Mutating a helical minibinder against the NrdR ATP-cone domain

The starting design was an 86-residue minibinder that rested its second and third helices against the ATP-cone domain of NrdR, a transcriptional repressor from Acidiphilium cryptum. All structures and outcomes here were computed, so they are plausible predictions that no measurement has checked.

Target sequence: LVVVKADQRRVAFDRDKLARSIRTALRKRPVDDERIERIVNGIVRKLEASGEAEIPSSEIGELVMDTLKEVDAVAYVRFASVYRDFREAKD

Starting binder: MSKKTKKAIKKLLKKAKKRGKKDFDEALEDLADIVDVLIEAAGGDPSNYSPSEARLAMIIGEVFFEADPDELDEALKRMEKIVDNS

Computed backbone of the complex, before any changes:
């Protein structure tokens, strides 16, 4: 599985990088490590089930944000704040 | 950014610089603290980020998702310049 970044760079998907991003968003939240692992595994399974050889990083980010929104509102805001443009700049 | 926000961010950037790449996970924790400062400054809503705050958040996101300890010092220098110029 290859991740296509916004600048068109292609990088191999790295489960450990994804897991760290999610753990960082959930730091100091009442969500234990076992649940975090289930969240990460669930996201990985959805990515693998798509059957795509390449996936935009934006789609991975949207999936994580959709998941975190249901898990913990603070983690959602933390992840969203660094992952996607919340508003277009006035253009 | 307010003086209060700049001061909090500068303190956390100094902390992350002292850790360096050998304490990369701890440096990531300091950057995560900066994200909390930015969210608070935006009233709890990242859509309210100033241009400087949005740039800081973007650099932090790059560090989180690329996770390359060798890139940490450059990212910290970029963030320091943004804070100093904001």

On the binder's second helix, Glu29, Asp33 and Asp36 formed salt bridges with the target's Arg27, and Asp36 also paired with target Arg78. Binder Val35 and Ile39, with Pro46 and Tyr49 in the following loop, covered the target helix bearing Val77, Ser81 and Val82. The end of the binder's third helix lay near the target's Lys5, Lys17 and Ser21.

The first design changed methionine 58 to serine and phenylalanine 65 to asparagine, both in the third helix. Met58 had no lasting contact, while Phe65 lay against the target's Ser21, Phe79 and Tyr83. This design was predicted to bind more tightly and became the incumbent, the best so far and the basis for further mutations. Ser58 found no partner, but Asn65 hydrogen-bonded to target Lys5. That bond may have helped, though the two mutations were not separated.

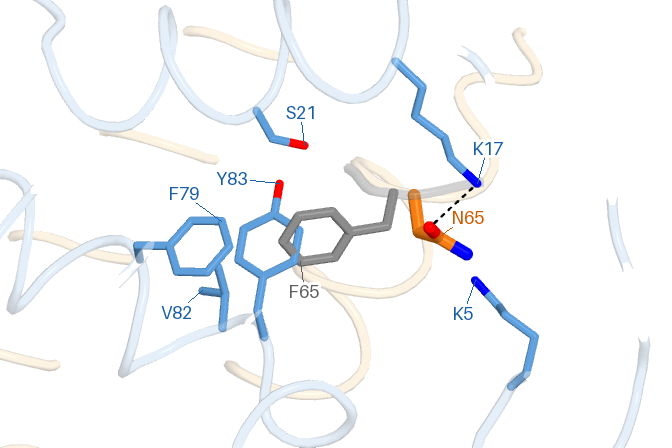
Phenylalanine 65 to asparagine, with the old side chain gray, the new one orange, and target residues including Lys5, Ser21 and Tyr83 blue. These views use one predicted model apiece and draw its polar contacts as dashes; the text goes by what most predictions agree on, which may be fewer bonds.

Next came tyrosine 49 to phenylalanine and phenylalanine 64 to glutamine. Tyr49 had leaned on target Ser81 and hydrogen-bonded to it, and Phe64 had rested on target Thr24. Predicted binding tightened again, and both mutations were kept. Phe49 still met Ser81, Gln64 only grazed the target, and Asn65 lost its hydrogen bond. These sparser contacts do not explain the gain.

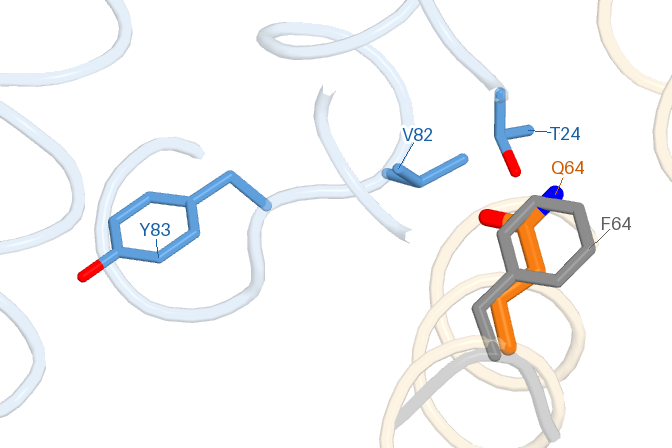
Phenylalanine 64 to glutamine beside the target's Thr24, Val82 and Tyr83.

Glutamate 29 to tyrosine was then paired with asparagine 65 to tyrosine. In the incumbent, Glu29 only brushed target Arg27, and Asn65 skimmed target Lys5, Lys17 and Arg20. The design was predicted, with some doubt, to bind more weakly and was dropped. Tyr29 lay against Arg27 and Tyr65 against target Tyr83. Losing a negative charge beside an arginine may have cost more than the rings supplied.

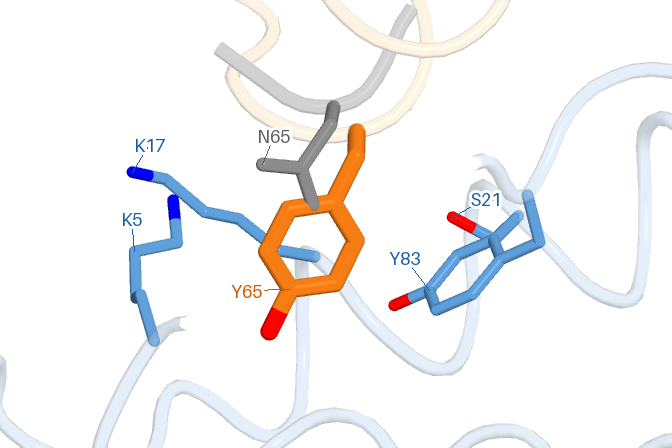
Asparagine 65 to tyrosine among the target's Lys5, Lys17, Ser21 and Tyr83.

Another design combined isoleucine 39 to leucine with arginine 55 to glutamate. Ile39 had nestled against the target's Val77, Arg78 and Ser81, whereas Arg55 had no regular partner. It was predicted to bind more weakly, so the incumbent stayed. Leu39 no longer reached Ser81, and binder Pro46 came off Val77, suggesting that leucine, which branches farther from the backbone, fitted this surface less well.

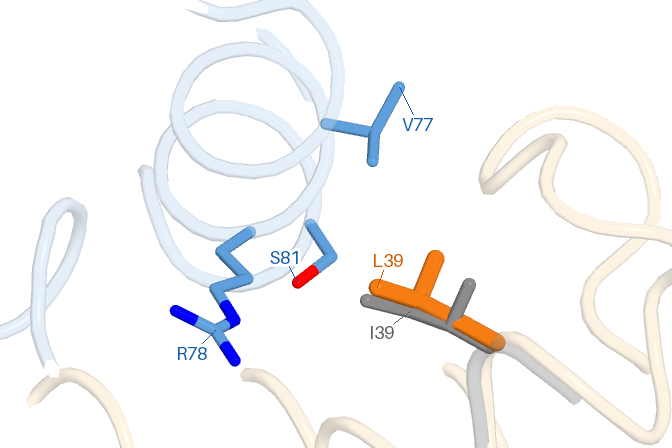
Isoleucine 39 to leucine beside the target's Val77, Arg78 and Ser81.

Asparagine 65 to tyrosine was next made alone, replacing the same light contacts with target Lys5, Lys17 and Arg20. Predicted to bind slightly more tightly, this design became the incumbent. Tyr65 rested against Lys17 and made a backbone hydrogen bond with Arg20, its ring plausibly covering the lysine's hydrocarbon stem. The result also pointed to Tyr29 as the likely liability in the earlier pair.

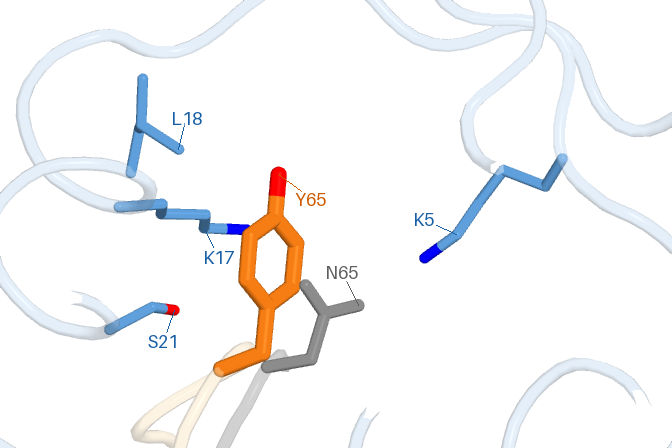
Asparagine 65 to tyrosine among the target's Lys5, Lys17, Leu18 and Ser21.

Aspartate 36 to histidine altered the second-helix residue that paired with target Arg27 and Arg78. The design was predicted to bind far more weakly and was discarded. It could not be placed reliably on the target. A bulkier, mostly neutral histidine presumably could not replace a carboxylate between two positive charges.

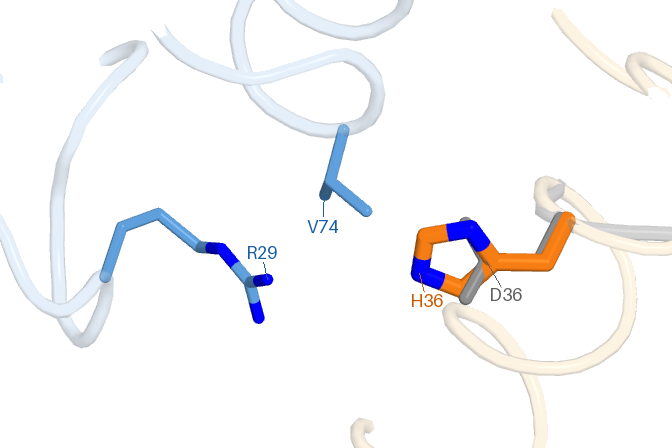
Aspartate 36 to histidine, with the old binder overlaid on the new pose and target Arg29 and Val74 drawn.

The following design carried serine 58 to lysine and tyrosine 65 to glutamine. Ser58 had grazed target Ala89, and Tyr65 had engaged target Lys17 and Arg20. Predicted binding was about the same, and the incumbent was retained. Lys58 reached target Asp85 and Ala89, while Gln65 kept the tyrosine's contacts and added a hydrogen bond to target Ser21. Binder Val35 left target Val82, perhaps offsetting those additions.

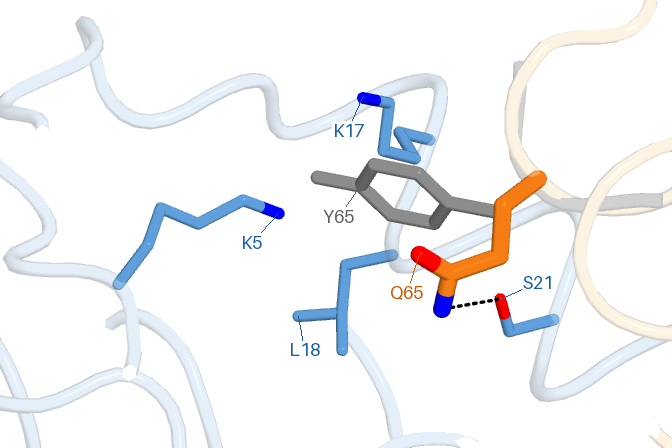
Tyrosine 65 to glutamine among the target's Lys5, Lys17, Leu18 and Ser21.

Glutamate 53 to lysine and glutamate 66 to aspartate changed opposite ends of the third helix. Glu53 had no persistent contact, and Glu66 formed a salt bridge with target Lys17. The pair was predicted to bind more weakly and was set aside. Asp66 formed salt bridges with target Lys5 and Arg9 instead, while binder Tyr65 slipped off Lys17 and binder Ala67 off target Arg20. Either that rearrangement or the charge reversal could have been responsible.

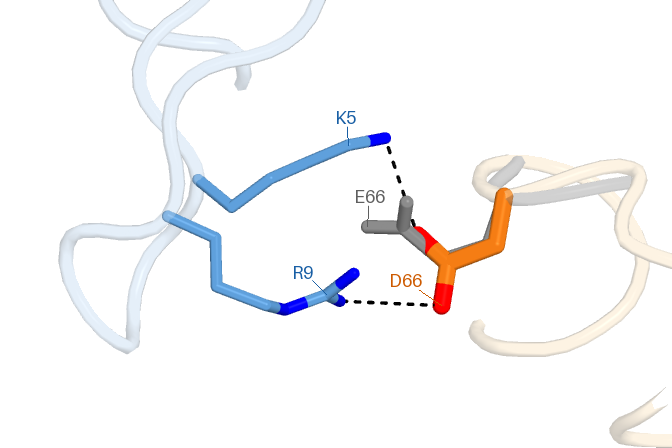
Glutamate 66 to aspartate near target Lys5 and Arg9, with the old binder overlaid on the new pose.

Alanine 54 to isoleucine enlarged a third-helix residue that had no stable contact with the target. Predicted binding was far weaker, and the mutation was rejected. No dependable pose emerged, so contacts offer no explanation. The branched side chain may have disturbed the binder's own packing.

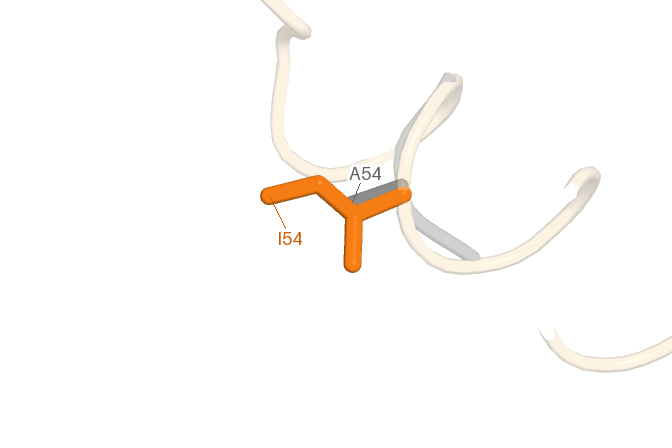
Alanine 54 to isoleucine, with the old binder overlaid on the new pose and no target residue near enough to draw.

Glutamate 29 to aspartate was then combined with isoleucine 39 to leucine. Glu29 had lightly touched target Arg27 and Lys28, and Ile39 had covered target Val77, Arg78 and Ser81. This design was predicted to bind more weakly and was not kept. The binder shifted, with Asp29 pairing with Arg27 while binder Ala32 and Asp33 lost their hold on it. Leu39 again missed Ser81, which cast suspicion on leucine without isolating its effect.

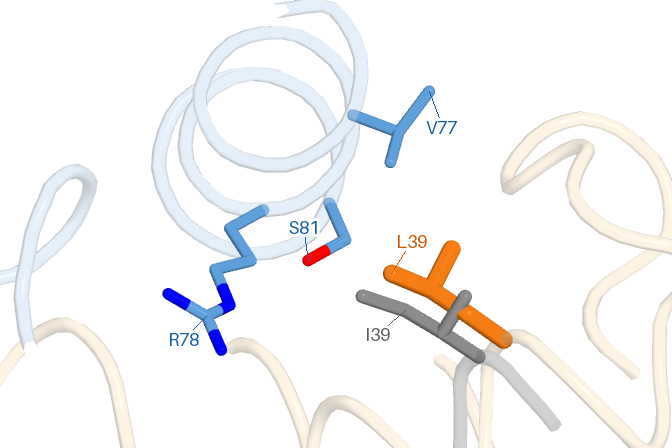
Isoleucine 39 to leucine with the target's Val77, Arg78 and Ser81.

Alanine 54 to serine came with serine 58 to arginine. Of the old residues, only Ser58 touched the target, faintly, at Ala89. Predicted binding hardly moved, leaving the incumbent in place. Ser54 brushed target Asp85, and Arg58 stretched along target Asp85 and Glu88 to a salt bridge with Asp91. Binder Glu62 also came near Asp91, so repulsion may have cancelled any benefit.

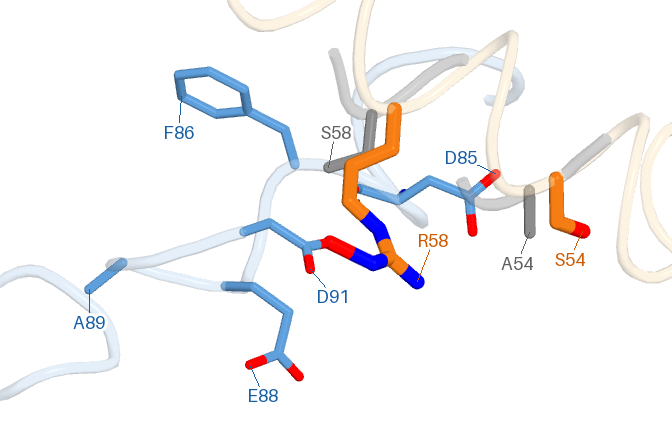
Serine 58 to arginine and alanine 54 to serine near the target's Asp85, Glu88 and Asp91.

Arginine 55 to glutamate and serine 58 to methionine likewise replaced one residue without a partner and one just reaching target Ala89. The design was predicted to bind about as tightly as the incumbent, which remained. Met58 settled against target Arg84, and Glu55 stayed free. The apparent tolerance of Glu55 further implicated Leu39 in their earlier pairing.

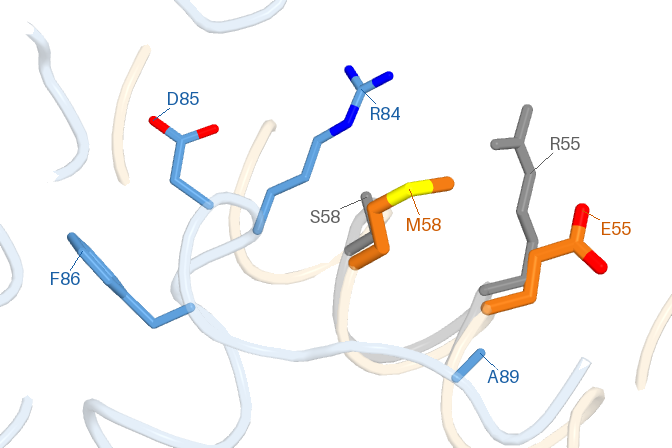
Serine 58 to methionine and arginine 55 to glutamate with the target's Arg84, Asp85, Phe86 and Ala89.

In the next design, serine 47 to glutamate accompanied arginine 55 to glutamate. Ser47, in the loop, had grazed target Arg84, while Arg55 held nothing. Predicted binding was essentially unchanged, and neither mutation was adopted. Glu47 formed a salt bridge with Arg84, but such a pair may barely repay the cost of shedding water.

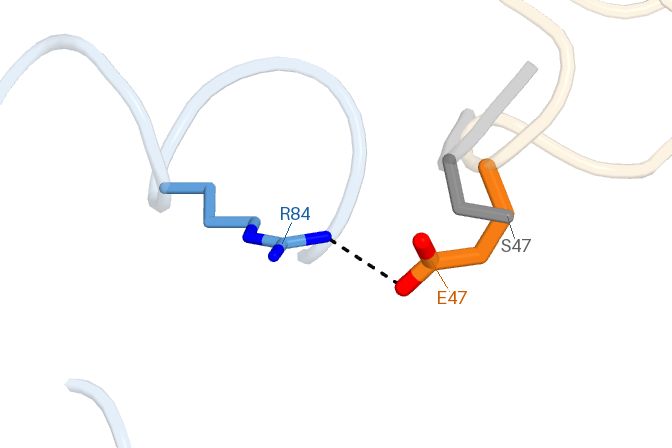
Serine 47 to glutamate beside the target's Arg84.

Glutamate 62 to glutamine removed a third-helix charge that had no settled partner. The prediction showed no clear change in binding, and the incumbent stood. Gln62 only skimmed target Asp85, suggesting that this charge mattered little here.

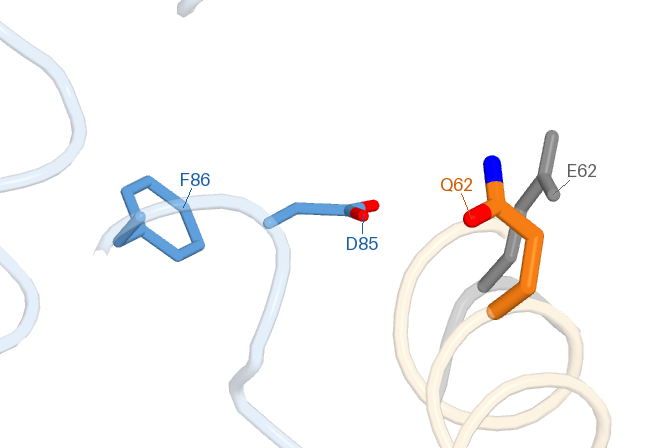
Glutamate 62 to glutamine near the target's Asp85 and Phe86.

Glutamate 53 to lysine was also made alone, at a position with no sustained target contact. The design was predicted to bind more weakly and was dropped. Lys53 found no partner either, yet binder Ala32 lost its hydrogen bond and binder Asp36 its salt bridge to target Arg27. The added positive charge may have acted at a distance on this arginine-rich surface, and could account for the earlier loss alongside Asp66.

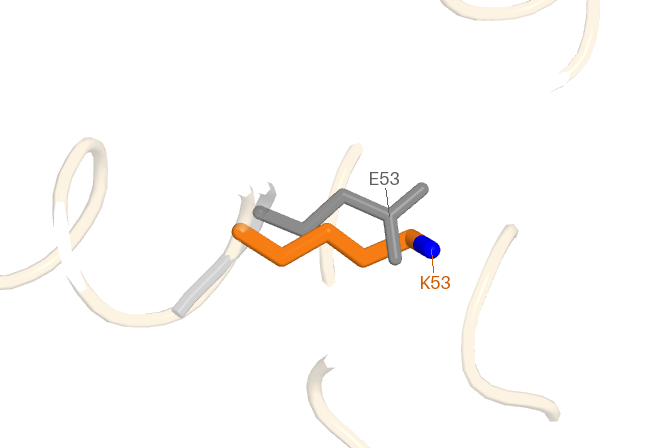
Glutamate 53 to lysine, with no target residue near enough to draw.

The best design overall was therefore the fifth, carrying Phe49, Ser58, Gln64 and Tyr65. It was predicted to bind far more tightly than the starting design, with moderate confidence in its modelled interface.

Final binder: MSKKTKKAIKKLLKKAKKRGKKDFDEALEDLADIVDVLIEAAGGDPSNFSPSEARLASIIGEVQYEADPDELDEALKRMEKIVDNS

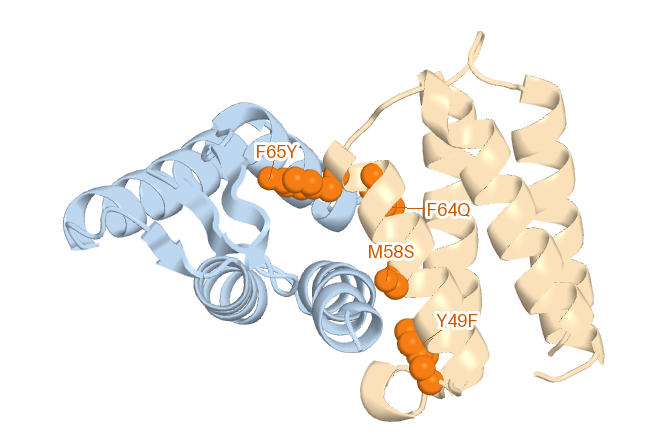
The final complex, with the target pale blue, the binder pale orange, and side chains that differ from the start as orange spheres.

Against this target, the predictions favored an acidic second helix, with binder Asp33 and Asp36 meeting target Arg27, Asp36 also holding target Arg78, and binder Ala32 adding a backbone hydrogen bond. They favored nonpolar side chains at binder Val35, Ile39, Pro46 and Phe49 over the target's Val77, Ser81 and Val82. Near target Lys17 and Arg20, binder position 65 suited tyrosine and apparently accepted glutamine, with an acidic Glu66 beside it. Binder position 58 took varied side chains, but its extra contacts brought no predicted gain. In the binder, the predictions argued against histidine at 36, isoleucine in place of a small residue at 54 and lysine at 53, and less certainly against leucine at 39 and tyrosine at 29.